The site on EpsJ, a putative glycosyltransferase from Bacillota, posed a problem of mixed charge. Its largely helical surface set glutamates beside arginines and a lysine, so an antibody Fv had to pair with both signs while finding something to pack against. All structures and outcomes here came from computation, with no assay behind them.

Target sequence: MDDLISVIIPCFNVEKYINRCLESVLRQTYQRLEIILVDDGSTDCTGSICDRYSKENEKIKVIHKENGGASSARNLGMMHATGKYIGFVDSDDWISDDFYSYLYELMITYNADIAECGYRLMDTCKSTIVCSEEINILNNSGLWTISSG

Starting Fv: VH: DVQLQESGPSLVKPSQTLSLTCSVTGDSVTSNSWSWIRKFPGNRLEYMGFVKSSGSTEYNPSLKSRISITRDTSKNQYYLDLNSVTTEDTATYYCANGSLEYWGQGTLVTVSA VL: DIVLTQSPATLSVTPGNSVSLSCRASQSISTFLHWYQQKSHESPRLLIKYVSVSMSGIPSRFSGSGSGTDFTLSINSVETEDFGMYFCQQNKDDPQTFGGGTKLEIK

Folding the sequences together gives this model.
């Protein structure tokens, strides 16, 4: 039984990119996802696109707020997250199909509370994710916690 | 993989209720949204409505006085009831998920005296 | 309701040639336009979501473009397996609606 991962996606005026981002998250091989879209007061169609995705996909929750910047949107998303683990995806980006399966395996293998993979690499002949195997171990003395535990 | 299959009568008389079943495999009927769509002779498609995981429904306003979408969690099925049918309700009926990515095979229902 | 008008109604093409299918909305639907293929005796198959996002397993010869009210599905180098009906669909406003379809047939 896989643990629930909450994927937080802050969104501001990304109507041109949000569709590709969301489709990449929805096609993840890791099935136990909760997707939280935080619309940070968008003035384009971003908010209505988010609402349609939520209506059609039970994994997606949408929160609309007045514009306050990416940090305030991430914080609001984290407050609503119910997953054991937290993931972040930039709304103007996309991820490979195995992104969260890979990160989850790293977290289990290294008994970590947080795993980060900060890079995607695409080449003309194939799509390849190049992830850092760097794993940040959080404790109370040296780093602040990103996970919603 | 999610699979959907329609079943029910192929012939219904005018003024009766058209009742169809969609059997869902590979997912729970309570953990997703499920839709009904129909295709008329002449290739016109009409979105009829859906039921959410919560059990709430949304219907095409043109049908809302006649349509009911319900489900049975113990059988992992959801249903279409269309009341007071006329020959204009003759169509191929499809069940599908909420995002219209997975579709059943379709079942032709003819409304004729 | 938002009316989607597809043209032409029928498009005859020799395999290997490229085609474009038009879908026009009665009012702006931004990018809320999706494309389906339906071959004889099959259910509809979702090809492209939100104008240009191809579904997994869809051949690269299919592509979509447009915004607002005017949308195009392009098929480069049509193959014999591509013949059938093509529908556009909008989910900008409820009720969701479909276009009348374009039949792609062998010339």
């Amino acid at each position: 039984m896989d643990d629930l991962i909450s994927v937080i996606i802050p969104c501001f005026n990304v109507e041109k990119y949000i569709n590709r981002c969301l489709e990449s998250v929805l096609r993840q091989t890791y099935q136990r996802l909760e997707i939280i879209l935080v619309d940070d007061g968008s003035t384009d169609c971003t908010g209505s696109i988010c609402d349609r995705y939520s209506k059609e996909n039970e994994k997606i929750k949408v929160i609309h707020k007045e514009n306050g910047g990416a940090s305030s949107a991430r914080n609001l998303g984290m407050m609503h997250a119910t997953g054991k683990y937290i993931g972040f995806v930039d709304s103007d980006d996309w991820i490979s199909d195995d992104f969260y399966s890979y990160l989850y395996e790293l977290m289990i293998t290294y008994n970590a509370d947080i795993a980060e993979c900060g890079y995607r690499l695409m080449d003309t002949c194939k799509s390849t994710i190049v992830c850092s195997e760097e794993i940040n171990i959080l404790n109370n003395s040296g780093l602040w916690t990103i996970s919603s535990g | 993989d999610v699979q959907l299959q329609e079943s029910g009568p192929s012939l219904v008389k005018p003024s009766q209720t058209l009742s169809l079943t969609c059997s869902v495999t590979g997912d729970s009927v309570t953990s997703n949204s499920w839709s009904w769509i129909r295709k008329f002779p002449g290739n016109r498609l009409e979105y009829m409505g859906f039921v959410k995981s919560s059990g709430s429904t949304e219907y095409n306003p043109s049908l809302k006085s006649r349509i009911s979408i319900t489900r049975d969690t113990s059988k992992n099925q959801y249903y279409l009831d269309l009341n007071s049918v006329t020959t204009e309700d003759t169509a191929t009926y499809y069940c599908a998920n909420g995002s219209l990515e997975y579709w059943g095979q379709g079942t032709l229902v003819t409304v004729s005296a | 309701d938002i009316v989607l008008t597809q043209s032409p109604a029928t498009l005859s093409v020799t395999p290997g040639n490229s085609v474009s299918l038009s879908c026009r909305a009665s009012q702006s639907i931004s990018t809320f336009l999706h494309w389906y293929q339906q071959k004889s005796h099959e259910s509809p198959r979702l090809l492209i979501k939100y104008v240009s996002v191809s579904m997994s397993g869809i051949p690269s010869r299919f592509s979509g473009s447009g915004s607002g009210t005017d949308f195009t599905l392009s098929i480069n180098s049509v193959e014999t397996e591509d013949f059938g009906m093509y529908f556009c669909q909008q989910n900008k406003d409820d009720p969701q609606t479909f276009g009348g379809g374009t039949k792609l047939e062998i010339k």

Numbering is sequential along each chain rather than by an antibody scheme. Binder residues are marked VH or VL, and all others belong to the target. The parent means the best design at that point.

## Trial 1: VL 49

VL Lys49Arg replaced a framework lysine that lay against Glu23 and formed a salt bridge with it. The variant ranked worse and could not be placed reliably on the target. Since the charge was conserved, arginine's broader tip may have been the difficulty.

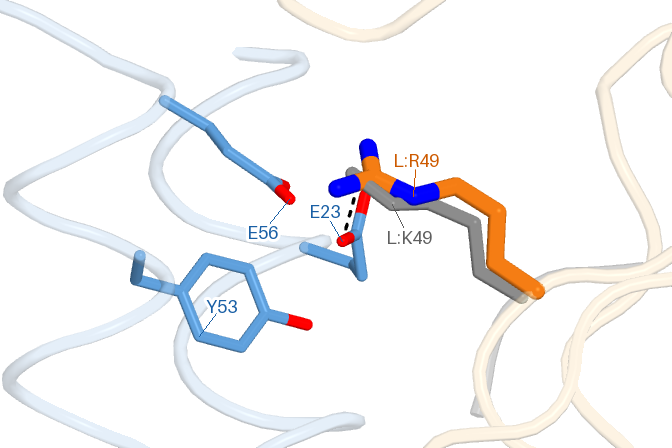
VL Lys49Arg with target Glu23, Tyr53 and Glu56, showing the old side chain in gray, the new in orange and the target's residues in blue. In every panel, a dashed line is a polar contact in that particular model; the description keeps to bonds found in a majority of the models.

## Trial 2: VH 50 and 99

VH Phe50Leu removed a ring resting on Lys55, while VH Ser99Asp replaced a serine grazing Glu56 and Asn57. Predicted affinity fell sharply, and no dependable binding mode emerged. Lost aromatic packing or an acid beside Glu56 could each have contributed.

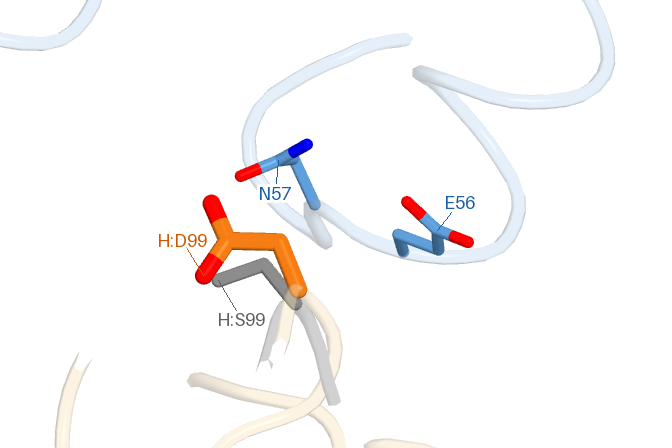
VH Ser99Asp with target Glu56 and Asn57.

## Trial 3: VH 99

VH Ser99Ala took the hydroxyl off that same serine beside Glu56 and Asn57. The swap was predicted to be neutral and was not kept. Alanine made the same faint contacts, suggesting that the hydroxyl contributed little.

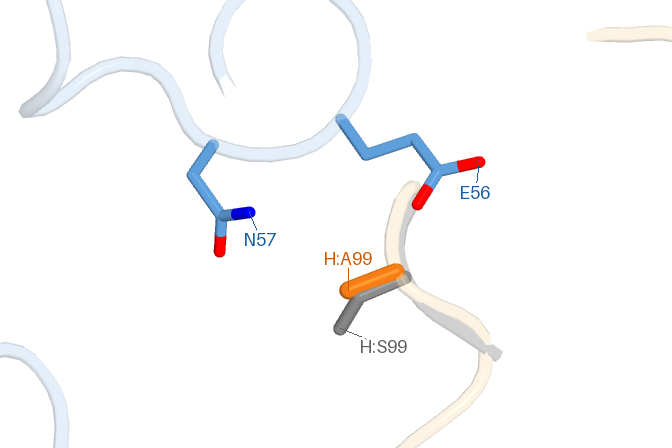
VH Ser99Ala with target Glu56 and Asn57.

## Trial 4: VH 52 and 99

VH Lys52Leu changed a residue just reaching target Glu58, and VH Ser99Arg again altered the neighbor of Glu56 and Asn57. The pair ranked far worse, with an uncertain placement. Arginine might have been too large despite its complementary charge, or the lysine's charge might have been missed.

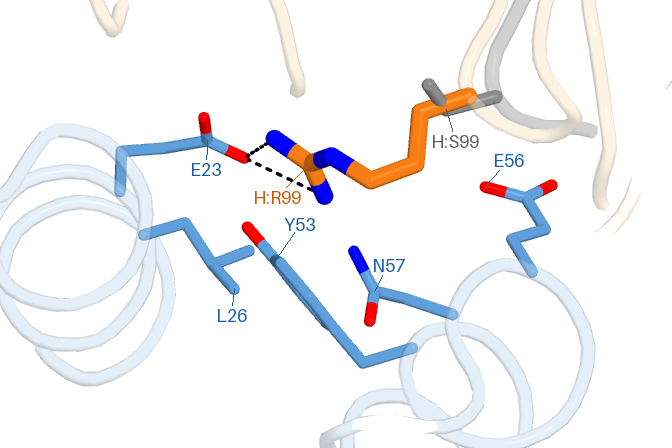
VH Ser99Arg with target Glu23, Leu26, Tyr53, Glu56 and Asn57.

## Trial 5: VL 30

VL Ser30Leu enlarged a CDR-L1 residue that brushed Cys45. This was predicted to diminish binding, and the complex became poorly defined. So slight an original contact did not explain the loss.

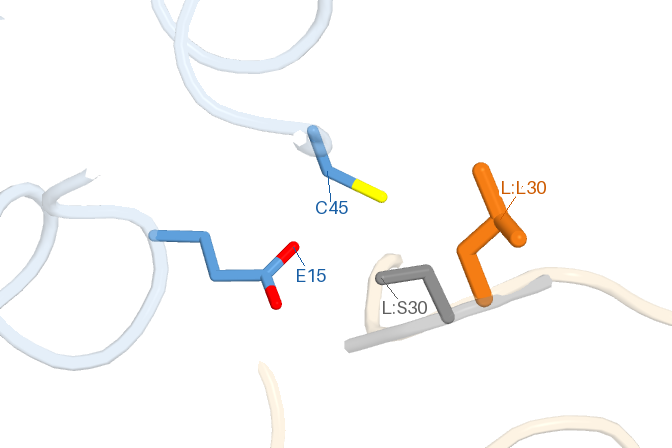
VL Ser30Leu with target Glu15 and Cys45.

## Trial 6: VL 50 and 94

VL Tyr50Arg replaced a ring lying against Asn19 and Tyr53, and VL Asp94Glu lengthened the acid that bridged Arg52 and Lys55. The modelled interaction became much weaker, leaving no trustworthy geometry. The longer acid may have misaligned the salt bridges, or the arginine may have been unwelcome near Arg52.

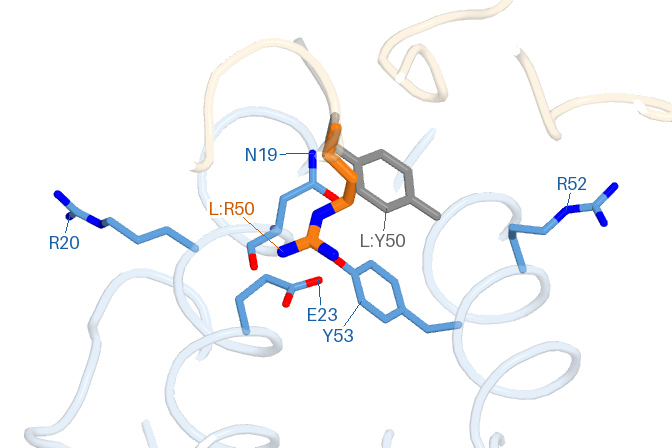
VL Tyr50Arg, overlaid on the parent's pose, with target Asn19, Arg20, Glu23, Arg52 and Tyr53.

## Trial 7: VH 31 and VL 54

VH Ser31Gly trimmed a serine skimming target Glu58, and VL Ser54Ala changed one with no consistent target contact. The design ranked about level with the parent, which was retained. Neither position's contacts changed, so both hydroxyls looked dispensable.

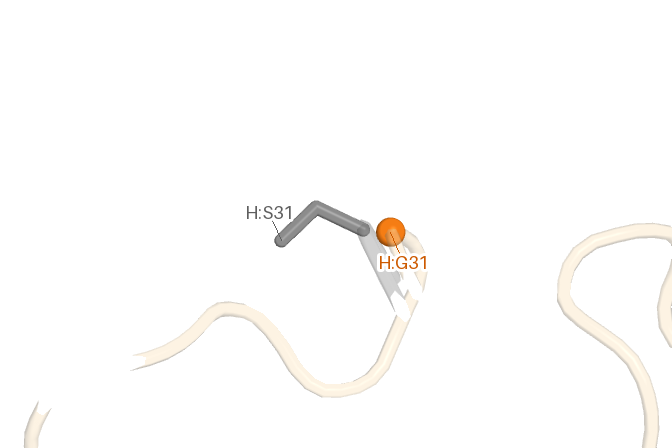
VH Ser31Gly, with no target residue near enough to draw.

## Trial 8: VL 96

VL Gln96Arg put a positive charge where glutamine had only lightly met Arg52 and Glu56. Predicted affinity rose, and this design became the parent.

The arginine packed against Glu56 and formed a salt bridge with it. Elsewhere, VH Ser33 gained packing on target Glu58, and VH Ser99 made a backbone-to-backbone hydrogen bond with Glu56. Giving that acid a charged partner apparently outweighed the cost of sitting close to the positive Arg52.

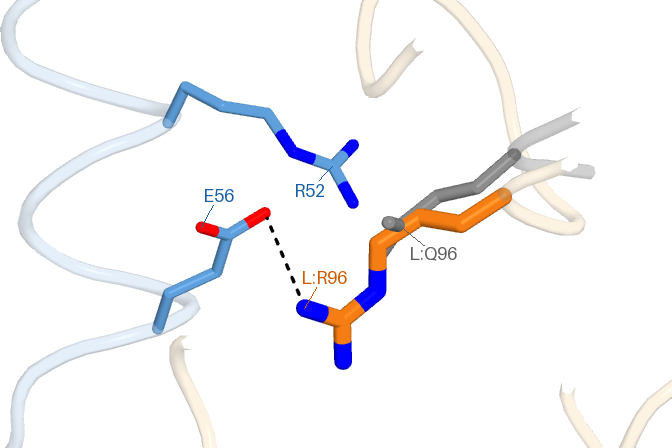
VL Gln96Arg with target Arg52 and Glu56.

## Trial 9: VH 33 and 98

VH Ser33Tyr replaced a serine that hydrogen-bonded to and packed against target Glu58, while VH Gly98His added a ring where glycine scarcely reached Glu56. The variant ranked far below the parent and found no convincing orientation. Either ring could have crowded the interface.

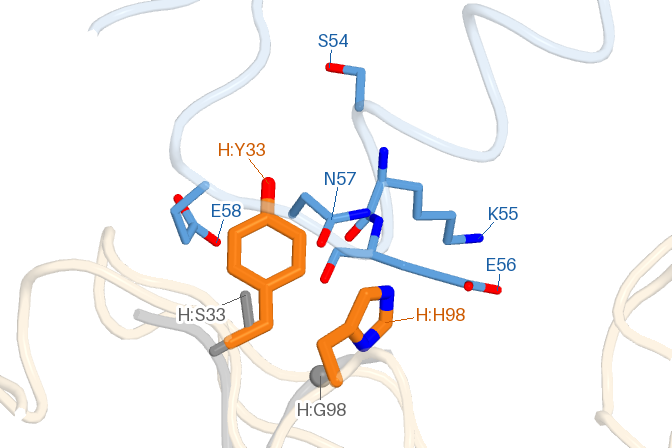
VH Ser33Tyr and VH Gly98His, overlaid on the parent's pose, with target Ser54 through Glu58.

## Trial 10: VH 98 and VL 94

VH Gly98Thr enlarged the glycine bordering Glu56, and VL Asp94Gly removed the partner of Arg52 and Lys55. Together they were predicted to be strongly deleterious, and the arrangement was unresolved. Losing the salt bridges was a plausible cause, though threonine's effect could not be separated.

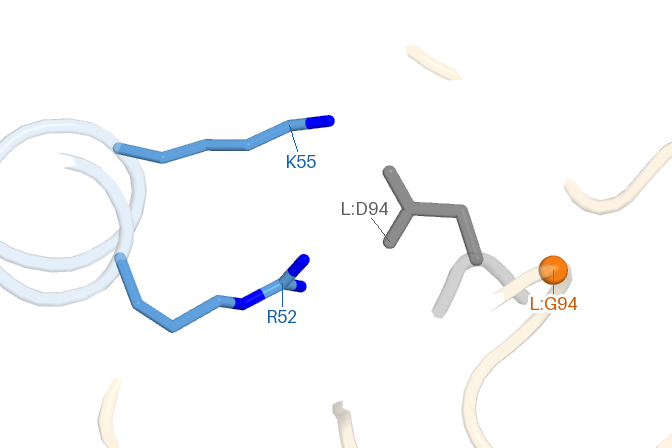
VL Asp94Gly, overlaid on the parent's pose, with target Arg52 and Lys55.

## Trial 11: VH 98 and VL 32

VH Gly98Ala added a methyl beside Glu56, and VL Phe32Leu replaced a ring covering Ser48, Ile49 and Arg52. Predicted affinity dropped steeply, with no reliable complex to inspect. Leucine may have covered this stretch of helix less well than a flat ring, but this trial alone could not assign blame.

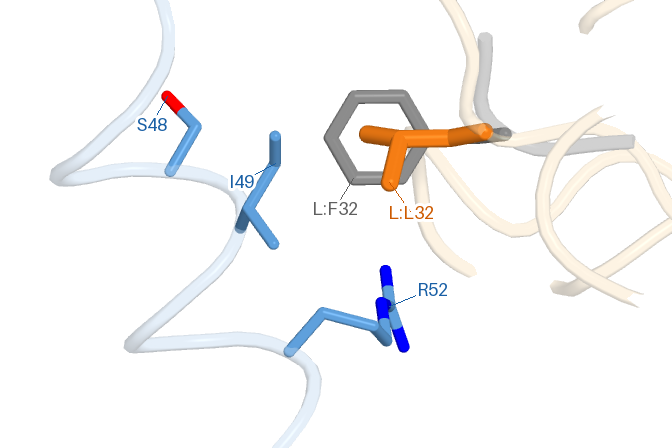
VL Phe32Leu with target Ser48, Ile49 and Arg52.

## Trial 12: VH 32

VH Asn32Lys introduced a positive charge at a position in marginal contact with target Glu58. The modelled interaction got far weaker. The lysine still only grazed that glutamate and made no salt bridge, while VH Ser33 lost its packing there and VH Ser53 lost a backbone hydrogen bond. The swap seemed to disturb its neighbors without adding anything itself.

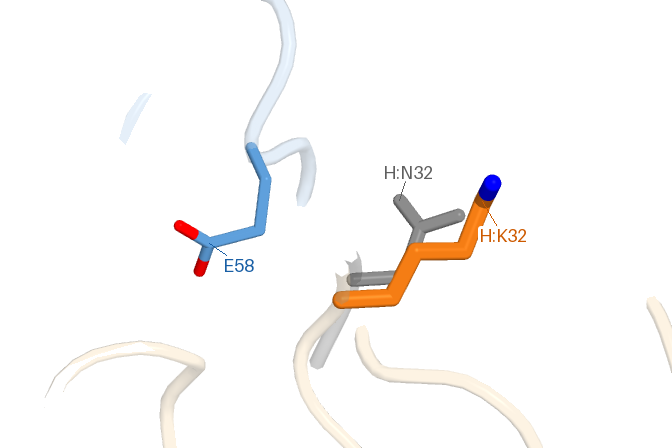
VH Asn32Lys with target Glu58.

## Trial 13: VH 98 and VL 31

VH Gly98Ala, at the edge of Glu56, returned alongside VL Thr31Asn, whose threonine had no stable target contact. The combination was predicted to boost binding, and both swaps were carried forward.

The alanine packed against Glu56 and the asparagine hydrogen-bonded to Asn19, although VH Ser99 lost its backbone bond to Glu56. Either new contact could have supplied the gain. Alanine's acceptance here also pointed toward VL Phe32Leu as the likelier problem in trial 11.

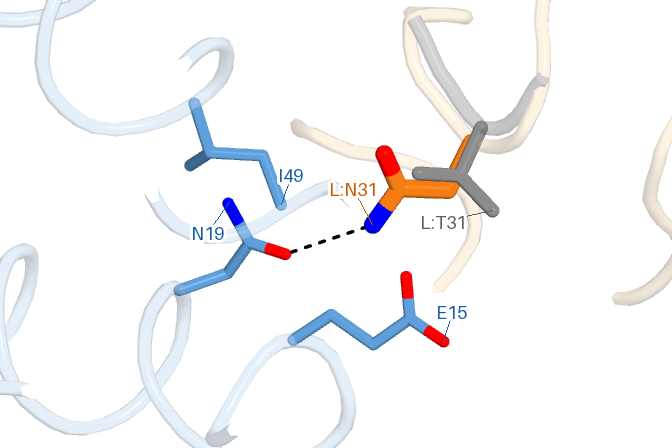
VL Thr31Asn with target Glu15, Asn19 and Ile49.

## Trial 14: VL 50

VL Tyr50Asp exchanged the ring against Asn19 and Tyr53 for a short acid. It ranked far worse, and its position on the target was doubtful. A carboxylate near Glu23 may have been repelled.

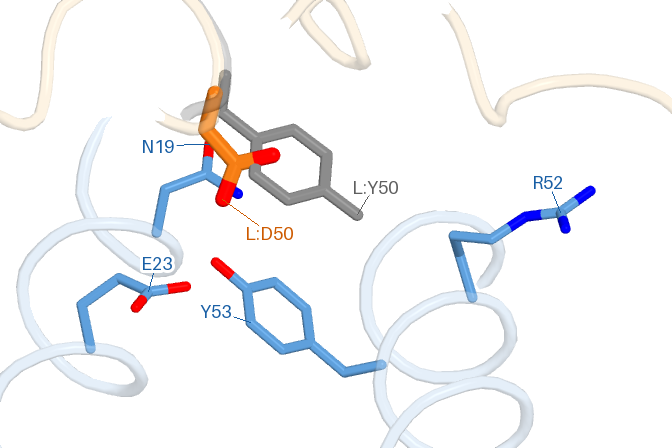
VL Tyr50Asp, overlaid on the parent's pose, with target Asn19, Glu23, Arg52 and Tyr53.

## Trial 15: VL 50

VL Tyr50Gln put an uncharged amide in place of the same ring on Asn19 and Tyr53. A large fall in predicted affinity followed. Glutamine kept the packing with Asn19 but not Tyr53, and VL Asn31 lost its hydrogen bond to Asn19. Apparently nothing compensated for those losses.

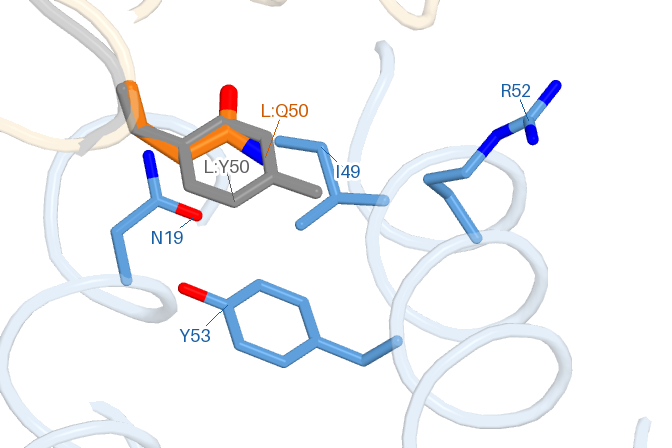
VL Tyr50Gln with target Asn19, Ile49, Arg52 and Tyr53.

## Trial 16: VH 33 and VL 91

VH Ser33Asp made an acid of the serine bonded to target Glu58. VL Asn91Leu replaced a residue that packed against Arg52, shared a backbone hydrogen bond with it and also hydrogen-bonded to Glu56. The pair was predicted to diminish binding greatly, and no clear complex resulted. Repulsion between acids and loss of the amide were both reasonable explanations.

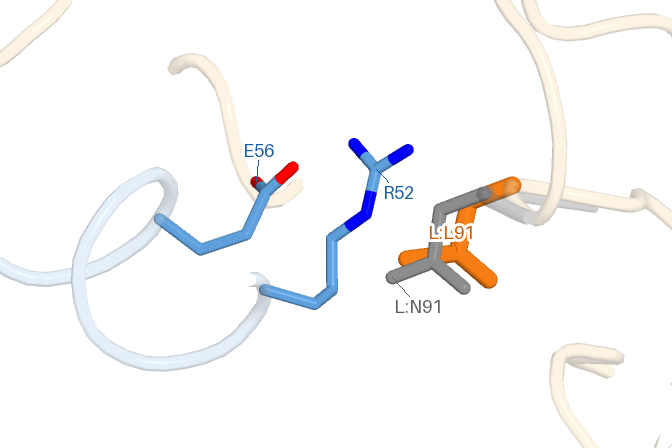
VL Asn91Leu with target Arg52 and Glu56.

## Trial 17: VL 50 and 53

VL Tyr50Gly deleted the side chain lying on Asn19 and Tyr53, and VL Val53Leu extended one that touched Asn19 and Glu23. The modelled interaction got stronger, and both swaps were kept.

Glycine hardly reached Asn19, but leucine spread across Asn19, Arg20 and Glu23. VL Lys49 now packed against Tyr53 instead of Glu23 while keeping its salt bridge, and VL Asn31 lost its bond to Asn19. This repacking may have made up for the missing ring, though neither swap was tested alone.

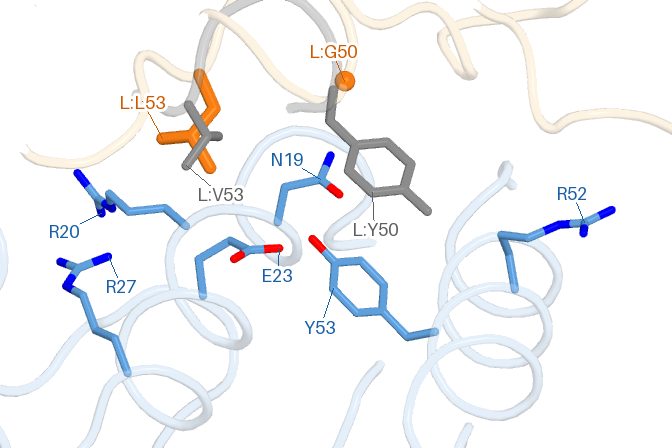
VL Val53Leu and VL Tyr50Gly with target Asn19, Arg20, Glu23, Arg27, Arg52 and Tyr53.

## What the predictions favored

The best design came from trial 17 and ranked far above the start. It carried VH Gly98Ala with VL Thr31Asn, VL Tyr50Gly, VL Val53Leu and VL Gln96Arg.

Final Fv: VH: DVQLQESGPSLVKPSQTLSLTCSVTGDSVTSNSWSWIRKFPGNRLEYMGFVKSSGSTEYNPSLKSRISITRDTSKNQYYLDLNSVTTEDTATYYCANASLEYWGQGTLVTVSA VL: DIVLTQSPATLSVTPGNSVSLSCRASQSISNFLHWYQQKSHESPRLLIKGVSLSMSGIPSRFSGSGSGTDFTLSINSVETEDFGMYFCQQNKDDPRTFGGGTKLEIK

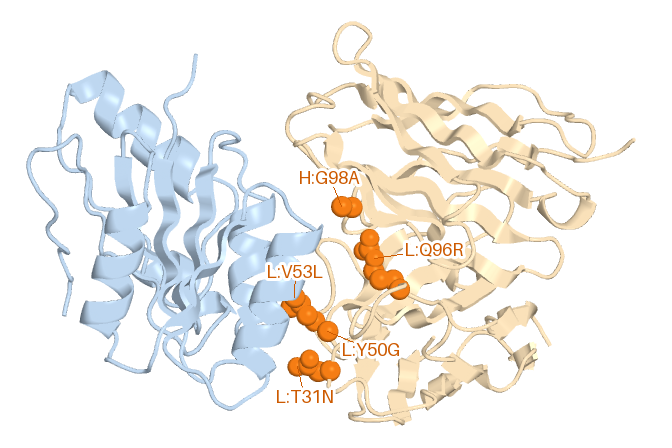
The final complex, with the target pale blue, the binder pale orange and side chains changed from the start as orange spheres.

The predictions favored precisely placed partners for the target's charges: VL Asp94 for Arg52 and Lys55, VH Glu58 for Lys55, VL Lys49 for Glu23 and VL Arg96 for Glu56. That arginine was the only gain traced to a single swap. Short polar side chains supplied hydrogen bonds, with VL Asn91 at Arg52 and Glu56, and VH Ser33 and VH Ser53 at target Glu58.

For packing, the favored design kept rings at VL Phe32 and VH Phe50 and had a methyl at VH Ala98. It paired VL Leu53 with VL Gly50, whereas every design with a charged residue or glutamine at VL 50 ranked far worse.

The predictions argued against bulk at VL 30 and VH 32 and, less certainly because the swaps came in pairs, at VH 33, 98 and 99. They also disfavored new acids beside the target's glutamates. Even an opposite charge was not enough by mere proximity: the one predicted to help reached its partner and left the neighboring contacts intact.